Mutating a nanobody against Acetobacter acyl-CoA synthetase

Target, acyl-CoA synthetase from Acetobacter: MPHLFRTLGLFCATITATPALAQDTPPATSAQMYTGSMAGGQGTLKLVQTGDETFAEVSVVGDTCAGSAEGAAARHGTTWVVTTDPEYNGQSCRITFRMGAHGVIGSEEQNCAPYHNGACAFTHAQLARTAQ

Starting nanobody, numbered sequentially along the chain: QVQLVEYGGGSVQAGGYLRLSCVASGSIGIIIVMGWYRQAPGKERELVASINISGITKYADSVKGRFTISRDNAKNTVYLQMNSLKPEDTAVYYCAAKVIFSLGKRYWGQGTQVTVSS

A model of the two together, with the target as the first chain:
Amino acid sequence: MPHLFRTLGLFCATITATPALAQDTPPATSAQMYTGSMAGGQGTLKLVQTGDETFAEVSVVGDTCAGSAEGAAARHGTTWVVTTDPEYNGQSCRITFRMGAHGVIGSEEQNCAPYHNGACAFTHAQLARTAQ
Amino acid sequence: QVQLVEYGGGSVQAGGYLRLSCVASGSIGIIIVMGWYRQAPGKERELVASINISGITKYADSVKGRFTISRDNAKNTVYLQMNSLKPEDTAVYYCAAKVIFSLGKRYWGQGTQVTVSS
């Protein structure tokens, strides 16, 4: 009786641990809101952080003017810099907010004229931290 | 809540013209930008023209020199004058707007059909 050795290829059943997918725990989301004054009116800065990314909405509303800009926000020491997509003439609007202990203590802008009218601008911000 | 309603769509022969209007109503507040998008069958929706809070306009390259956007702020209305129409302009035209404090939300109208025949 010739016994044919069938070499069973032992597939070592390695338990392949499926890596935990990012969907198991969505990124943490937080929001911070600052309200007060900007040039020409009442100003608002809203920061929405999701994971490592921060998005900002900046607005100003005066009696006869308004403005709004939104974009990526980056922290640099004691400043937040909000940068829009390059929508107008390939240029981004950039807004720099100086942060103090209790809110925004000043701001400057660059290339932001398309985003406001009249006397309104995103400069000279004095904004207190408020509840979201 | 913002509602946008388009008017002025229809059928026209190549070389003709149409004028679209879009009226915004509801809790509008302050409009940051209004404009027109279009979508042909099997294509993505694309920007045609917009006008922002500063009065600055943008146009798709395919419509520059033929289409003109304008607005009437008192009526919360935007207009699209479409001249020298081509069969390639055939699409559903949608009004769109962003308003202040909307966190980038764009509001859309129901759309109006524009058909340009040879």

All structures and binding outcomes here are computed predictions, and none comes from an assay.

1. The N52S/L103I mutant is predicted to bind the target less avidly than the parent sequence, here the starting nanobody. In CDR2, N52 hydrogen bonds to target Y88 and the backbone of target P114, but the shorter serine keeps only the P114 bond. In CDR3, isoleucine trades packing on target K46 for F55 and loses the backbone hydrogen bond to target E57. Both loops give up polar anchors, so either could be responsible.

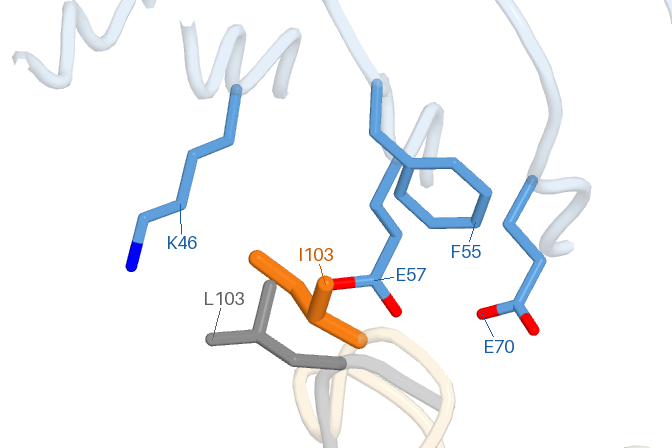
L103I near target K46, F55, E57 and E70, with the old side chain gray, the new one orange and target residues blue. Here and below, any dashes link polar atoms that lie close in one sampled model; the text counts only contacts that most of the models share.

2. Under I30V/I53L, the predicted affinity moves downward. I30 in CDR1 rests against target V61 and A66, which the smaller valine only grazes. Leucine at 53 leaves target A66 for G67, H116 and N117, and hydrogen bonds to N117 through its backbone. That gain apparently cannot offset the looser hydrophobic fit and the loss of a backbone bond from binder G104 to target E70.

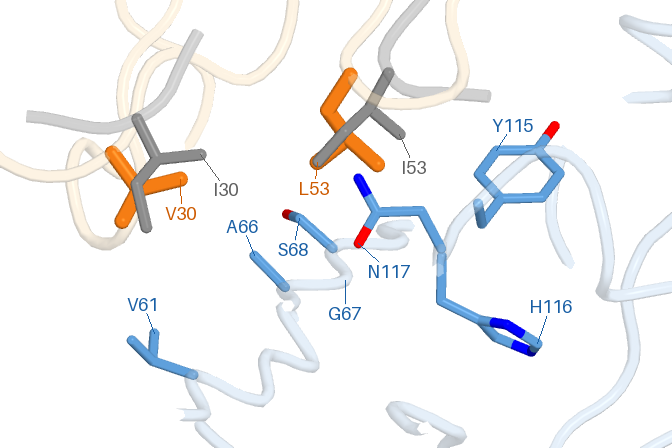
I53L and I30V near target V61, A66, G67, H116 and N117.

3. If I56P/F101G is made, binding is expected to be poorer. Proline in CDR2 still lies against target Y88 and P114, while glycine in CDR3 gives up the phenylalanine's packing on target T44, S59 and V61. The nanobody shifts, gaining some CDR3 contacts but losing the bond from its N52 to target P114 and packing on target V61 and A66. Either mutation could drive the movement.

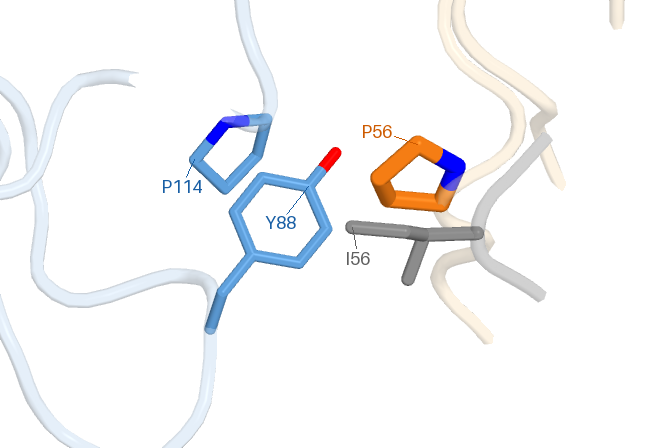
I56P beside target Y88 and P114.

4. The I56P/L103V mutant is predicted to bind much less avidly than the parent sequence. No reliable complex emerges, so there are no new contacts to read. Proline may constrain CDR2 where I56 meets target Y88 and P114, and valine may be too short to replace L103 against target K46 and E57.

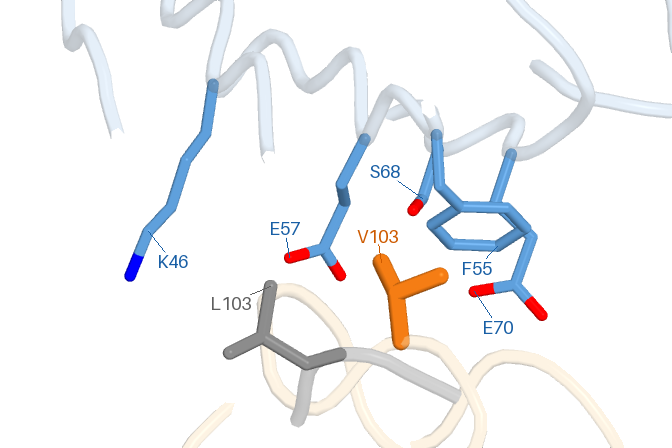
L103V laid onto the parent's pose, near target K46, F55 and E57.

5. Under N52G/S54D, the computed affinity drops sharply, and the binding mode is uncertain. In the parent, N52 bonds to target Y88 and P114, and S54 to the backbone of target A113, P114 and H116, around a short helix. Glycine has no side chain to offer, and aspartate cannot normally donate a hydrogen bond to a backbone carbonyl, so this anchor is probably dismantled.

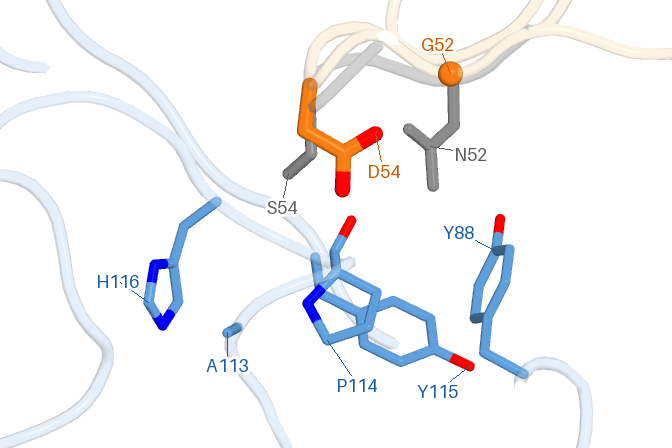
S54D and N52G laid onto the parent's pose, near target Y88, A113, P114 and H116.

6. If F101G/K105L is made, binding is predicted to be far better. Position 101 exchanges aromatic packing on target T44, S59 and V61 for a backbone hydrogen bond to target E57, and binder I100 picks up target S68. Glycine may let CDR3 settle closer to the target's strands. Neither lysine nor leucine at 105 makes a lasting contact, but F101G also appeared in mutant 3, which was predicted to be weaker, so it cannot take sole credit. Both mutations enter the parent sequence.

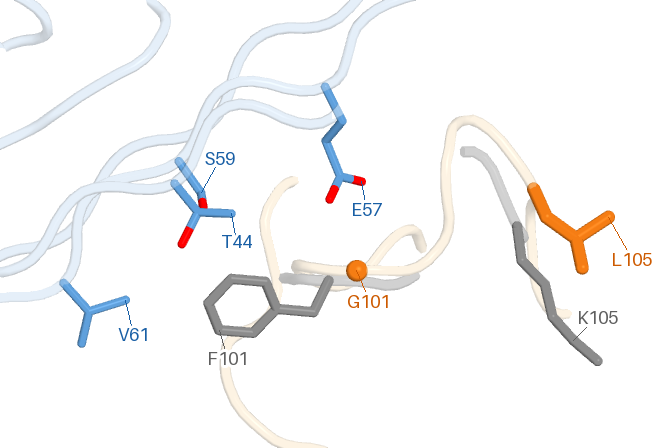
F101G and K105L, with target T44, E57, S59 and V61.

7. The N52T/L103I mutant is predicted to bind less avidly than the new parent sequence. Threonine keeps the bond to the target's P114 backbone and touches Y88, but does not hydrogen bond to it. Isoleucine moves from target K46 and V48 toward F55 and A56, losing the backbone bond to E57. The same bonds go as in mutant 1, which suggests they matter more than the scattered contacts gained.

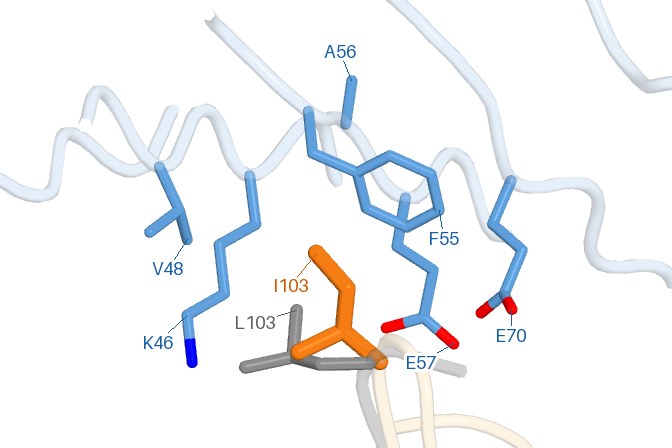
L103I among target K46, V48, F55, A56 and E57.

8. Under S54G/G104R, the modelled affinity falls. Without the serine hydroxyl, position 54 loses its bonds to the backbone of target A113, P114 and H116. Arginine at 104 leans on target F55 rather than pairing with an acid, and the backbone bond from binder G104 to target E70 disappears, as does that from binder S102 to target E57. The added packing seems a poor exchange.

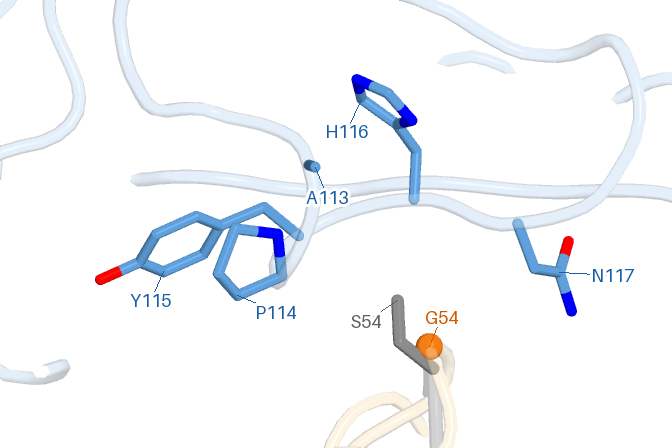
S54G beside target A113, P114, H116 and N117.

9. If G29F/R106Y is made, binding is expected to be better. Neither position, in CDR1 and CDR3 respectively, holds a steady contact with the target before or after. Binder I32, I53 and K98 gain packing on target G67, N117 and E70 respectively, while binder S54 loses bonds and L103 leaves target K46. The contacts do not clearly explain the gain, which may come from altered loop conformations. Both mutations are carried forward.

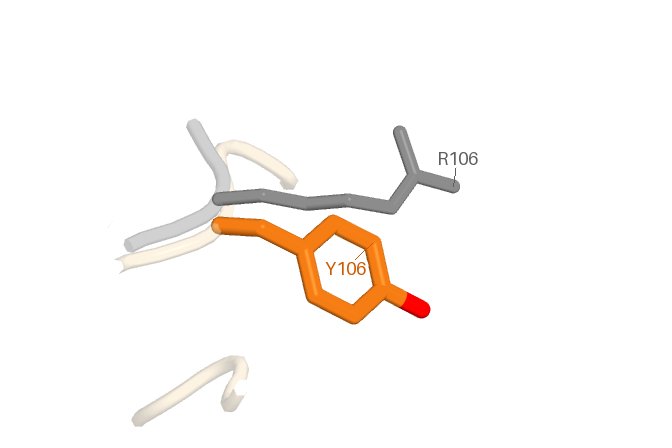
R106Y, with no target residue close enough to be drawn.

10. The V99K/L103W mutant is expected to bind less avidly than the updated parent sequence. Tryptophan keeps the backbone bond to target E57 and spreads over target K46, V48 and A56. Lysine at 99 finds no partner, although the valine lay at the edge of target E57. Packing on target G67 and E70 is lost, so the larger footprint may come at the expense of fit elsewhere.

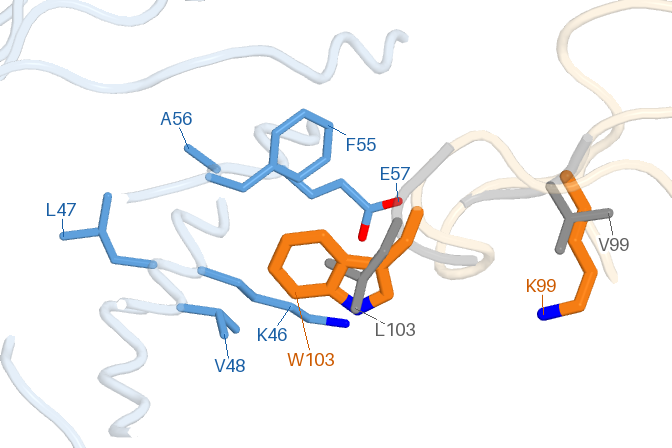
L103W and V99K near target K46, V48, A56 and E57.

11. Under I53F/L103Y, the predicted affinity moves steeply downward, with no dependable docked structure. The parent's I53 fits against target A66, H116 and N117, while its L103 lies on target E57. An aromatic ring may crowd either site, though the tryptophan of mutant 10 still docked, which casts more suspicion on position 53.

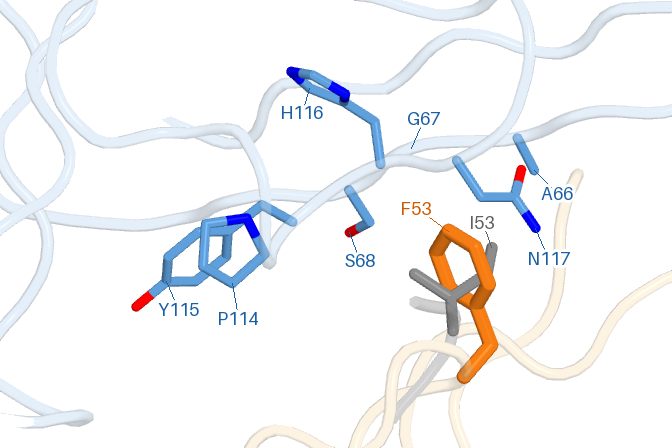
I53F near target A66, G67, H116 and N117.

12. If S54N/K58I is made, binding is predicted to be comparable. Asparagine hydrogen bonds to the backbone of target A113, P114 and H116, where the parent's serine now bonds only to P114. Isoleucine at 58 in CDR2 preserves the packing on target Y88 but forfeits the lysine's salt bridge with target E87. Gains and losses may cancel, and the parent sequence is kept.

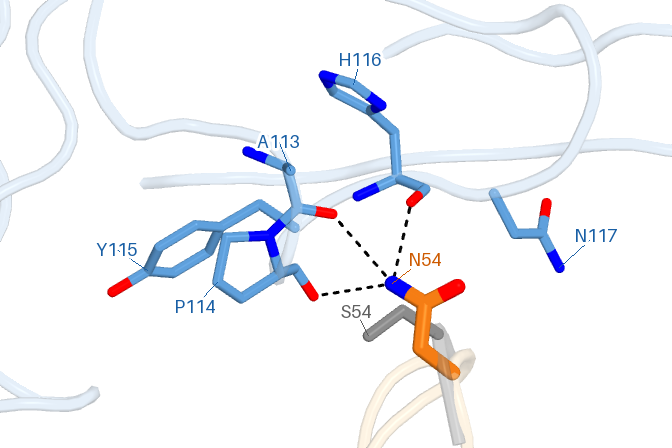
S54N beside target A113, P114, H116 and N117.

13. The S54I/K58D mutant is expected to bind far less avidly than the parent sequence. Isoleucine touches target P114 and N117, but its side chain cannot hydrogen bond. Aspartate loses both the salt bridge to target E87 and the packing on target Y88, and it may be repelled by E87. Set against mutant 12, this suggests that CDR2 needs a donor at 54, a side chain covering target Y88 at 58, or both.

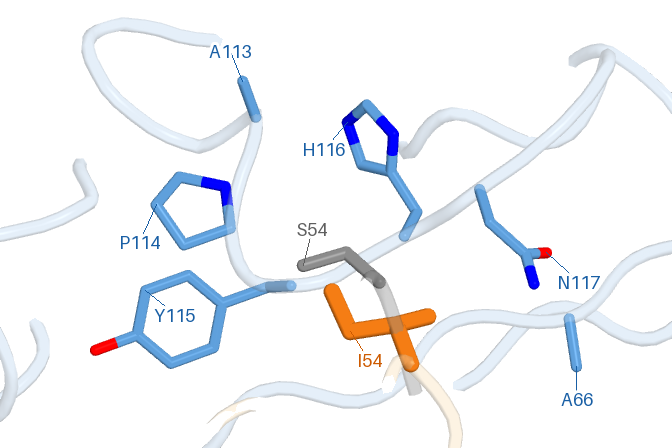
S54I beside target A113, P114, H116 and N117.

14. Under I32L/I53L, the computed affinity declines steeply. Leucine at 32 in CDR1 keeps target S68 but loses G67, and leucine at 53 keeps target A66 and N117 but loses H116 and the backbone bond to N117. Binder I30 also comes off target V61. Size and hydrophobicity hardly change, so the branching of isoleucine probably matters at one or both positions.

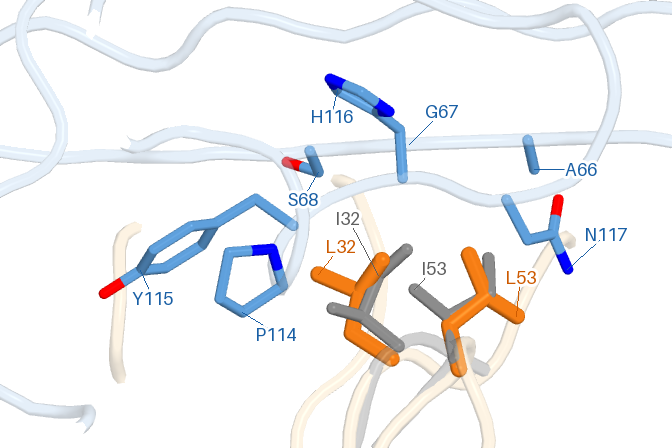
I53L and I32L near target A66, G67, S68, H116 and N117.

15. If G101E/L103T is made, binding is expected to be much poorer. The parent grips target E57 through the backbone of G101, S102 and L103, and all these bonds vanish. Glutamate finds no stable contact, and threonine only brushes target K46 and E57. An acid near the target's glutamate and β-branching at 103 could each unsettle the loop.

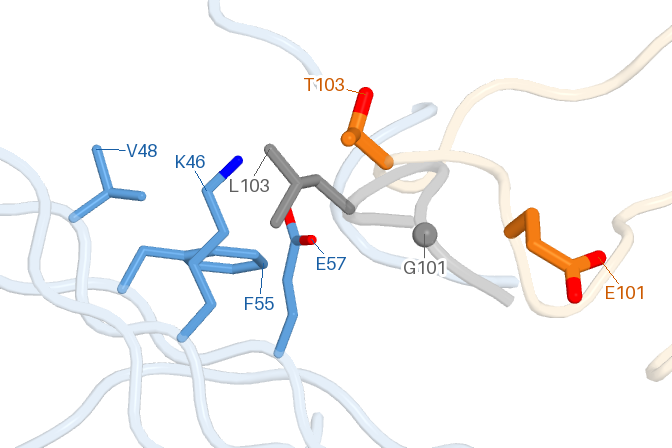
L103T and G101E near target K46, V48, F55 and E57.

16. The N52I/S102H mutant is predicted to bind less avidly than the parent sequence. Isoleucine packs on target Y88, P114 and Y115, but cannot make the asparagine's hydrogen bonds. Histidine at 102 loses the backbone bond to target E57, and neighbouring CDR3 residues change partners. Again, extra packing does not appear to replace well-placed hydrogen bonds.

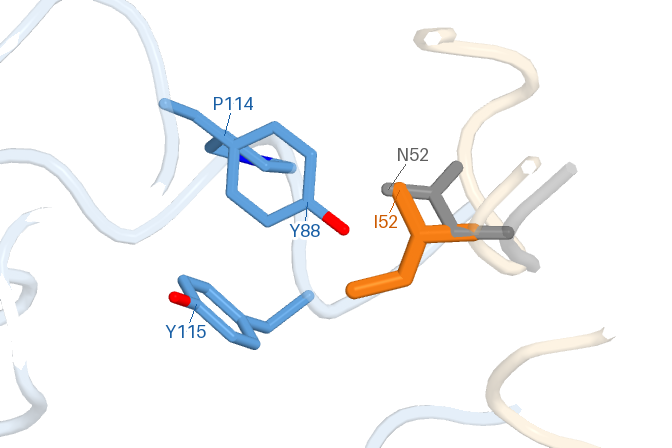
N52I beside target Y88, P114 and Y115.

17. Under I30M/G104D, the modelled affinity falls a long way. Methionine fails to keep the isoleucine's contact with target V61. Aspartate puts a negative charge close to target E70, which the glycine only skirted, and repulsion is a plausible cost. The salt bridge from binder K58 to target E87 is also lost.

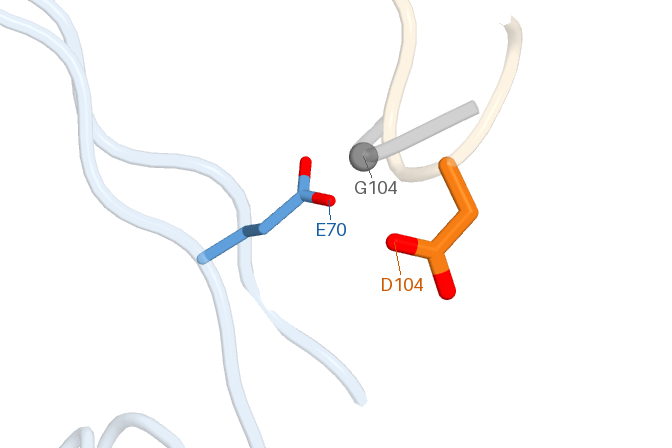
G104D beside target E70.

18. If I30W/I100K is made, binding is predicted to be far poorer, and the complex cannot be modelled with confidence. The parent's I30 and I100 rest on target V61 and S59 respectively, along the same strand. A bulky indole and a long, charged lysine are both probably poor substitutes for these compact hydrophobic side chains.

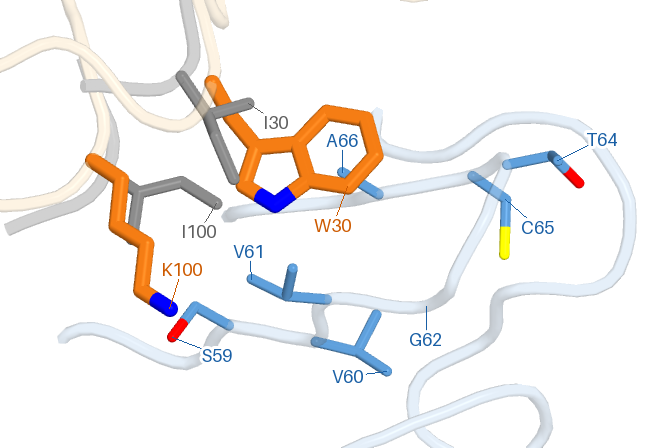
I100K and I30W laid onto the parent's pose, near target S59, V61 and A66.

The best design is mutant 9, which carries G29F/F101G/K105L/R106Y. It has a confidently modelled interface and is predicted to bind far better than the starting nanobody.

Final sequence: QVQLVEYGGGSVQAGGYLRLSCVASGSIFIIIVMGWYRQAPGKERELVASINISGITKYADSVKGRFTISRDNAKNTVYLQMNSLKPEDTAVYYCAAKVIGSLGLYYWGQGTQVTVSS

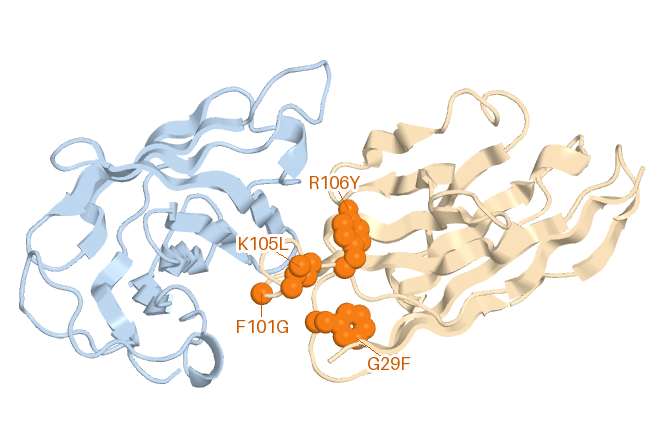
The final complex, with the target pale blue, the binder pale orange and side chains that differ from the start as orange spheres.

On the target's strands, the predictions favor a CDR3 that presents its backbone to E57, with glycine at binder position 101, serine at 102 and leucine at 103. Binder K98 supplies a positive charge for target E70, and glycine remains the preferred residue at 104. Isoleucines at binder positions 30, 32, 53 and 100 provide compact packing on target V61, G67/S68, A66 and S59 respectively.

Around the target's short helix, the predictions favor hydrogen bond donors in CDR2: asparagine at 52 for target Y88 and P114, and serine or possibly asparagine at 54 for the target backbone. Binder I56 and K58 cover target Y88, and the salt bridge from K58 to target E87 appears negotiable. Binder F29, L105 and Y106 are worth keeping, although they make no steady target contact.

The predictions disfavor acids near target E57, E70, E87 or the helix backbone, proline at binder position 56, β-branched residues at 103, and trading hydrogen bonds for bulk. Because every mutant changes a pair of positions, these single-residue preferences remain inferences.